An arginine on a loop marks one edge of this binding site, beside a stretch of helical surface that mixes greasy side chains with polar ones. The target is a DUF4369 domain-containing protein from a Saprospiraceae bacterium, possibly just one domain of it, and the binder is an 83-residue helical minibinder. Every structure and outcome here comes from a prediction model, so each is a plausible estimate rather than a measurement.

Target sequence: MRFLKKWSLFSCLLGLTFCKAVPFAPNQYEGDMLRFGKGGGITGSVTEFVLSDKGVLYRGEGMMDRTFTKVKSLPRGIFSQMVTNYQVLGLGELEINQPGDLYFFLEYQHEGKTQRLVWGDTRYDPPKNLQLFYKILVEQTKE

Starting binder: QMSLDEKSEKAVYTFNKGFSPDERKGGEKIFKKLVKALKEELKKSENEKNKEEREKLIKESEKAKSLQELQKLILKMVEVLNQ

A model of the two together, with the target as the first chain:
Amino acid sequence: MRFLKKWSLFSCLLGLTFCKAVPFAPNQYEGDMLRFGKGGGITGSVTEFVLSDKGVLYRGEGMMDRTFTKVKSLPRGIFSQMVTNYQVLGLGELEINQPGDLYFFLEYQHEGKTQRLVWGDTRYDPPKNLQLFYKILVEQTKE
Amino acid sequence: QMSLDEKSEKAVYTFNKGFSPDERKGGEKIFKKLVKALKEELKKSENEKNKEEREKLIKESEKAKSLQELQKLILKMVEVLNQ
């Protein structure tokens, strides 16, 4: 009986550690999410964040096959609030694909459909509401 | 398909109904930050055609207190900023 109790405690600790380390796969995620970040420049690399409808923030870096790991959980309701702001600001009505050498992106997945906005061309002035929303999203990624 | 106003009101209702005071405070901070930043953009605008409306919205933004007032104000501020 003592060995079973010790083994059970070891299994619980292992399970907790393993759950925290599991990568997130946004391309396979069926829930709603906001994906955003930047790419290009000298490295050509992409820094991408995902805010899921569960209020979890993930980060991935690299080229096409980025591995995403949890950064933190945001306060409950922040995802719903960001989606509300996205809709109220009218971002869902935009069609923008104006990348530059350095580019920024914002992607919203809702009910299996995605909308992606890309900007960064220095000759293009993106709408002020898009710039503002992106800045506020990026602020959520800071500790 | 719901209009922008209907989507706004549904999201505010869902936000307020389903969350604790601390959770609502987090969301309210984001809204207040958004309104403050939109106010700054209205102040920077040099569009001569909507100067009076921009000044009116800036004044209204200083009075808004409720989440619903803030959201309705955001709709107007975005419309004017992108003219």

At the start, the binder's E23 forms a salt bridge with that arginine, the target's R76. Binder helix 2 lies along the target's I78, L89, L132 and I136, with helices 1 and 4 also touching the site. All mutations are in the binder, and each variant is compared with the working design, the best so far.

## Variant 1

Q: What do K49E in a loop and N82E in helix 4 do?

A: They are predicted to diminish binding, and the model cannot place the variant reliably. Binder K49 has no steady contact to lose, but N82 hydrogen-bonds to the target's N129. Glutamate is longer and cannot donate a hydrogen bond, which may matter.

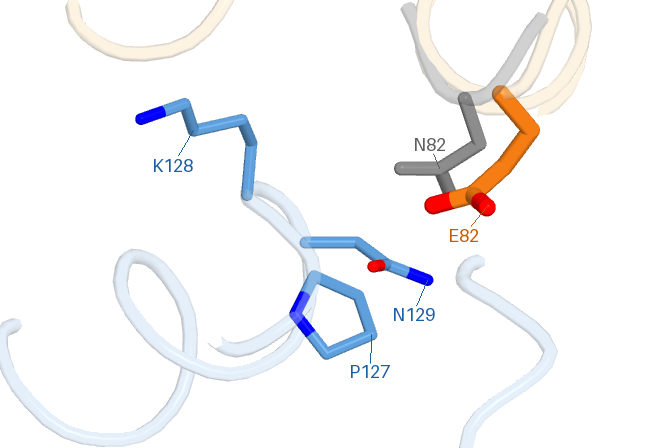
N82E overlaid on the earlier pose near target K128 and N129, with the old side chain gray, the new one orange and target residues blue. Each close-up shows one of several predicted models, with close polar atoms joined by dashes; the text follows the consensus of the predictions, so the two can differ.

## Variant 2

Q: How do G27L and F31V in helix 2 fare with L67Q in helix 4?

A: Predicted affinity falls, and the pose is uncertain. Binder G27 and F31 only graze the surface around the target's Q81, and L67 has no steady contact, so the old contacts explain little.

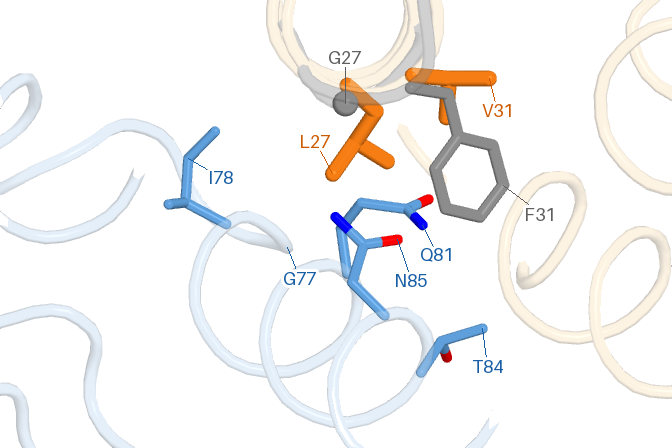
G27L and F31V near target I78, Q81 and N85.

## Variant 3

Q: What about E23S and A37E in helix 2, plus N82E?

A: This is a poorer predicted binder, with no dependable pose. Serine cannot keep the salt bridge to the target's R76, and position 37 brings a charge to the target's greasy L132. Either could hurt, as could losing the binder's N82.

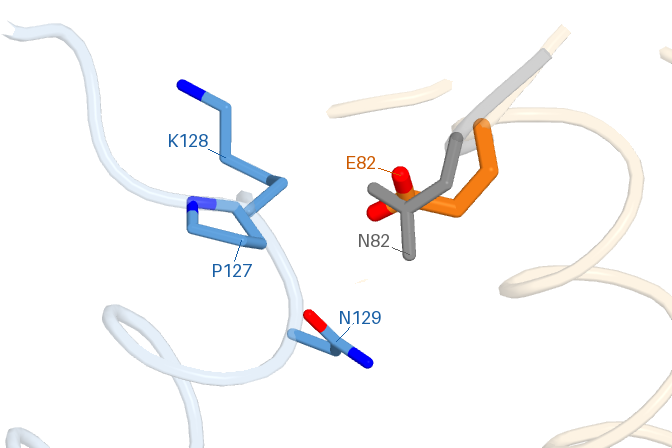
N82E beside target P127, K128 and N129.

## Variant 4

Q: What happens with A11T in helix 1 and N82W?

A: The pair is predicted to be harmful, leaving the binder's position unclear. Branched threonine may crowd the spot where alanine rests on the target's T84, while tryptophan replaces the small amide that bonds to the target's N129.

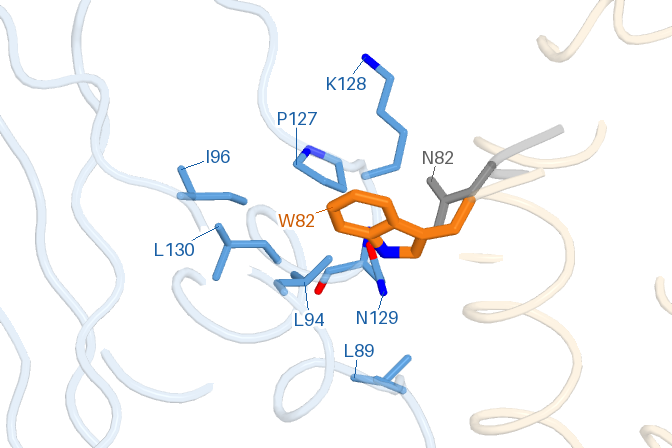
N82W overlaid on the earlier pose near target L89, K128 and N129.

## Variant 5

Q: How does the design take K7Y in helix 1 and F19Q in the following loop?

A: The changes are predicted to be harmless, but no improvement, so the starting design stays. Tyrosine brushes the target's Q87 as lysine does. Position 19 trades packing against the target's G77 for a hydrogen bond to S80, while binder A37 loses its contact with L132.

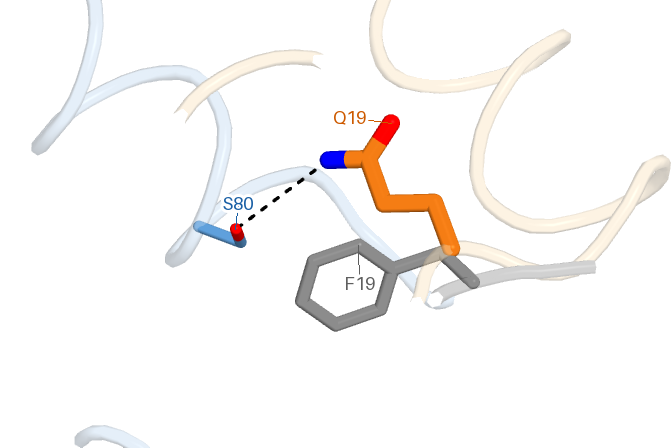
F19Q beside target S80, with the old binder overlaid on the new pose.

## Variant 6

Q: What comes of E41D in helix 2 and I74A in helix 4?

A: The variant scores below the working design and has no trustworthy pose. Binder E41 hardly reaches the target's K128, whereas I74 rests on its V88, so lost hydrophobic packing seems the likelier cause.

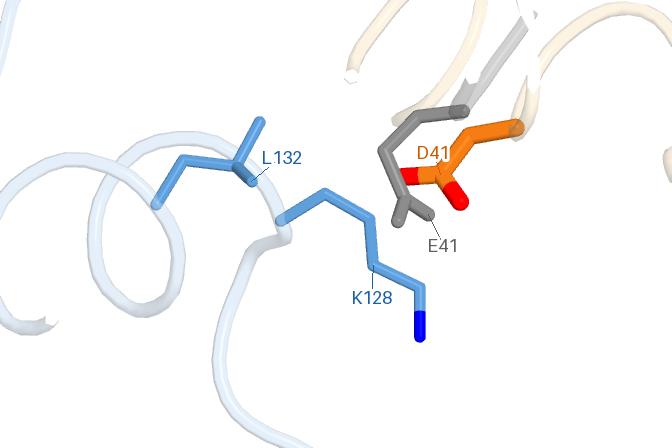
E41D near target K128 and L132.

## Variant 7

Q: And I30A with L38F, both in helix 2?

A: Predicted affinity falls sharply, and no pose is convincing. Alanine probably cannot fill the space isoleucine occupies against the target's I78, Q81 and M82. A rigid ring may also fit the target's L132 less well than leucine does.

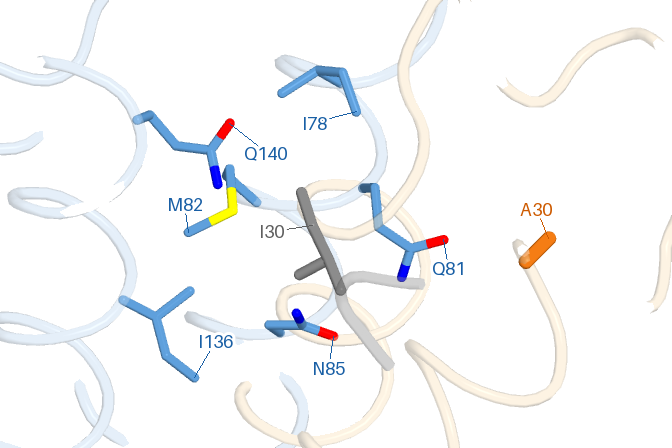
I30A overlaid on the earlier pose near target I78, Q81 and M82.

## Variant 8

Q: What does G27L do alongside F31Q and, in helix 4, V78G?

A: The trio is predicted to boost binding greatly and becomes the working design. Leucine lies against the target's G77, I78 and Q81, where glycine makes little contact. Binder Q31 rests on Q81 and hydrogen-bonds to N85, suiting those amides in a way phenylalanine cannot.

Binder G78 swaps side-chain packing for a backbone hydrogen bond to the target's N129. Elsewhere, binder Q71 gains a bond to the target's Q81 as I30 loses touch with it. G27L also appears in variant 2, so its company evidently matters.

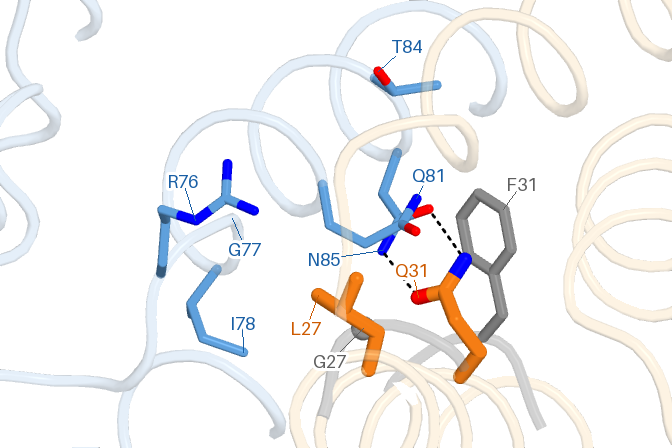
G27L and F31Q near target G77, I78, Q81 and N85.

## Variant 9

Q: Where do F15T in helix 1, Q31Y and L38Y lead?

A: To a much poorer predicted binder that the model cannot dock with confidence. The changes remove a ring lying on the target's G77, S80 and Q81, the amide bonded to its N85, and the leucine against its L132. The tyrosines may be too bulky, but no mutation is isolated.

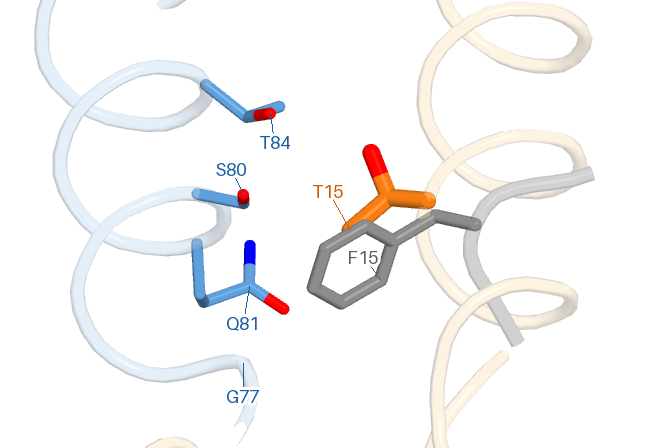
F15T overlaid on the earlier pose near target G77, S80 and Q81.

## Variant 10

Q: What is the effect of F15Q with F19D?

A: Predicted affinity rises, and both are carried forward. Binder Q15 replaces ring packing with a hydrogen bond to the backbone of the target's G77, which has no side chain to shield it. D19 only skims the target's R76, though its negative charge may suit that neighbourhood. The gain comes despite binder L27 losing contact with Q81.

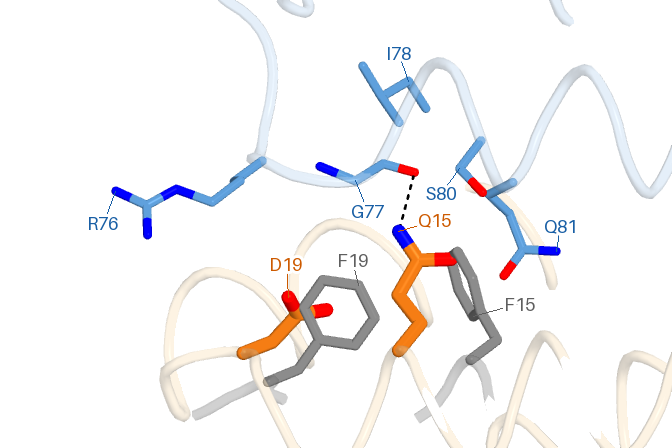
F15Q and F19D near target R76, G77 and Q81.

## Variant 11

Q: How do Q31N, K33E and helix 4's Q71L perform?

A: They are predicted to diminish binding. Binder N31 hydrogen-bonds to the target's Q81 and N85, but L71 cannot keep glutamine's bond to Q81, and N82 loses its bond to N129. E33 may also be repelled by the target's E139. New bonds from binder Q1 and L27 apparently do not compensate.

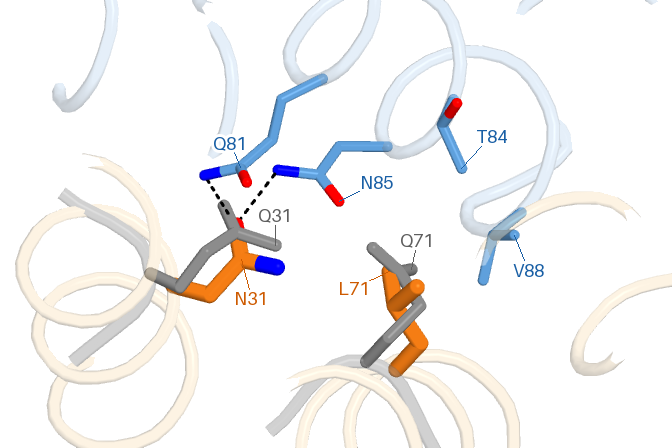
Q71L and Q31N near target Q81, T84 and N85.

## Variant 12

Q: What follows from L27F and, in helix 4, L75M?

A: The variant scores far below the working design. The contacts do not explain this: F27 still meets the target's G77 and I78, M75 still meets its V88, and binder K33 even gains a salt bridge to E139.

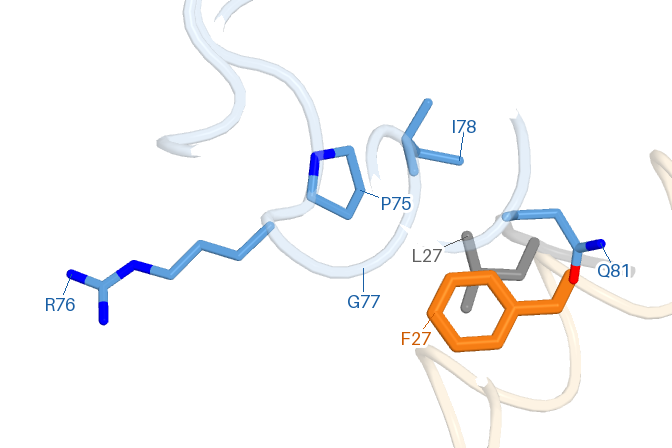
L27F near target G77, I78 and Q81.

## Variant 13

Q: What if L27G and G78V restore the starting residues?

A: Predicted affinity falls. Glycine gives up the packing on the target's G77 and I78, and valine loses the backbone bond to its N129. Binder helix 1 gains contacts while A37, Q71 and I74 lose some, suggesting a shifted pose. At least one of L27 and G78 seems to earn its place.

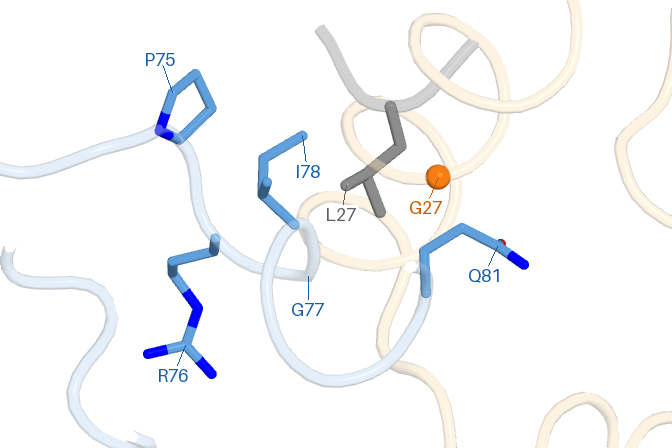
L27G near target G77, I78 and Q81.

## Variant 14

Q: How about L27I with A37L?

A: The pair is predicted to be helpful and joins the working design. Isoleucine keeps contact with the target's I78 and touches Q81 instead of G77. Leucine extends alanine's reach from the target's L132 to K135 and I136, plausibly covering more greasy surface. Binder K33 also settles against I136 and forms a salt bridge with E139.

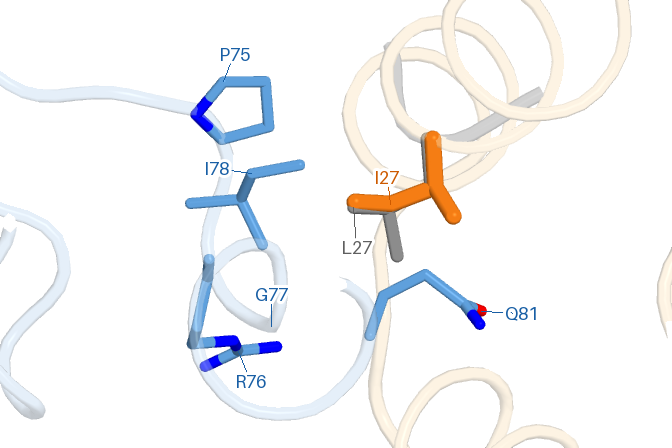
L27I near target G77, I78 and Q81.

## Variant 15

Q: What do Q15M and helix 2's G26I bring?

A: Predicted binding is about unchanged, and neither is kept. Methionine loses the hydrogen bond to the target's G77, while isoleucine gains packing on its P75. Binder E23 also shifts its packing from R76 to P75, so gains and losses may cancel.

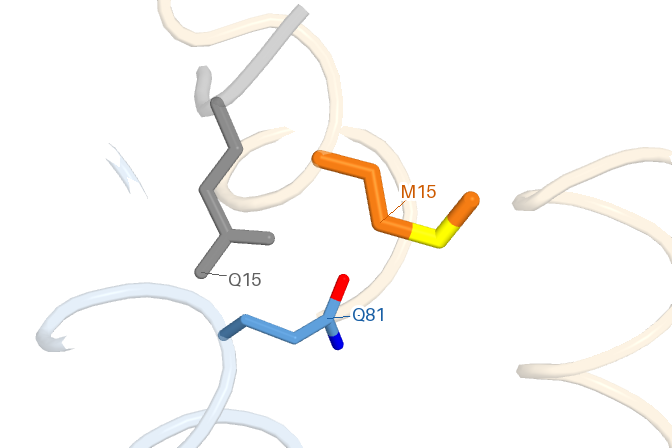
Q15M beside target Q81, with the old binder overlaid on the new pose.

## Variant 16

Q: What is the result of L38I and E41S?

A: They are predicted to be very harmful, and the pose becomes unreliable. Binder L38 sits against the target's L89 and L132, and E41 now rests on L132 too. Isoleucine branches closer to the backbone and serine is short, so both may leave this patch poorly covered.

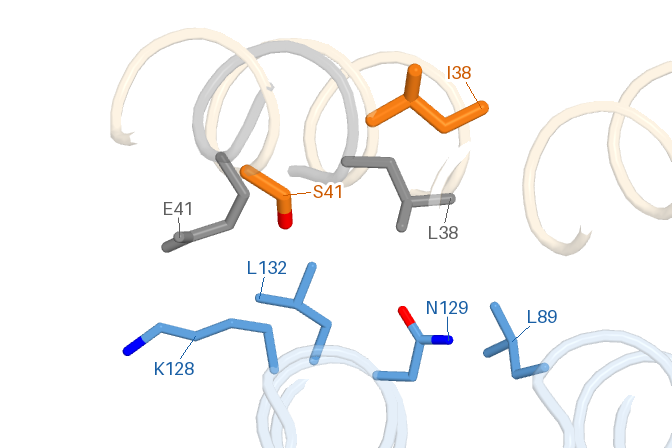
L38I and E41S overlaid on the earlier pose near target L89 and L132.

## Variant 17

Q: How do L37W and E41Y compare?

A: They make a poorer predicted binder. Both rings keep the old contacts, with tryptophan also reaching the target's E139 and tyrosine its K128. But binder Q15 and G18 lose hydrogen bonds to the target's loop, and L38 leaves L89, so the extra bulk may tilt the binder.

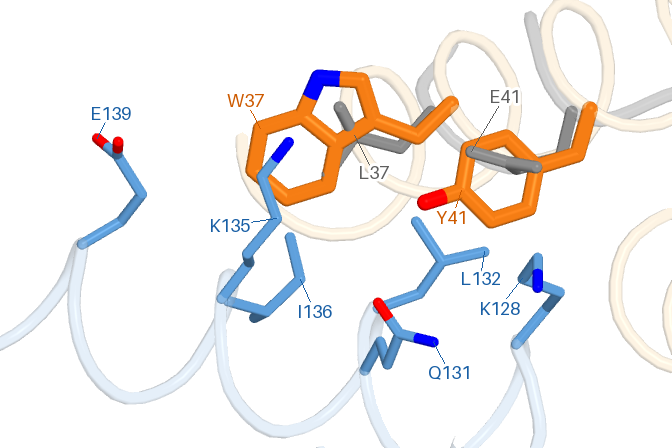
L37W and E41Y near target K128, L132, I136 and E139.

## What the target wants

The best design is variant 14, a far better predicted binder than the start, with a confidently modelled interface. It carries F15Q, F19D, G27I, F31Q, A37L and V78G.

Final binder: QMSLDEKSEKAVYTQNKGDSPDERKGIEKIQKKLVKLLKEELKKSENEKNKEEREKLIKESEKAKSLQELQKLILKMGEVLNQ

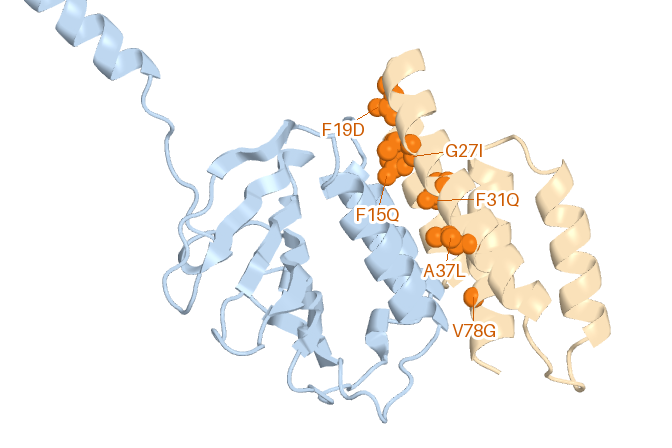
The final complex, with the target pale blue, the binder pale orange and side chains that differ from the start as orange spheres.

The predictions favor medium-sized aliphatic side chains along binder helix 2: I27 and I30 against the target's I78, and L34, L37 and L38 across its L89, L132 and I136. Binder I74 and L75 add cover at the target's L89 and V88.

Polar spots appear to want matching partners. Binder Q31 and Q71 serve the target's Q81 and N85, Q15 meets its G77 backbone, and N82 and the backbone of G78 bond to its N129. Binder E23 and K33 pair with the target's R76 and E139.

The predictions argue against aromatic rings at binder positions 27, 37, 38 and 41, shrinking I30 or I74, and replacing L38 or N82. These mutations all come with others, so the warnings are firmer for the combinations than for any single residue.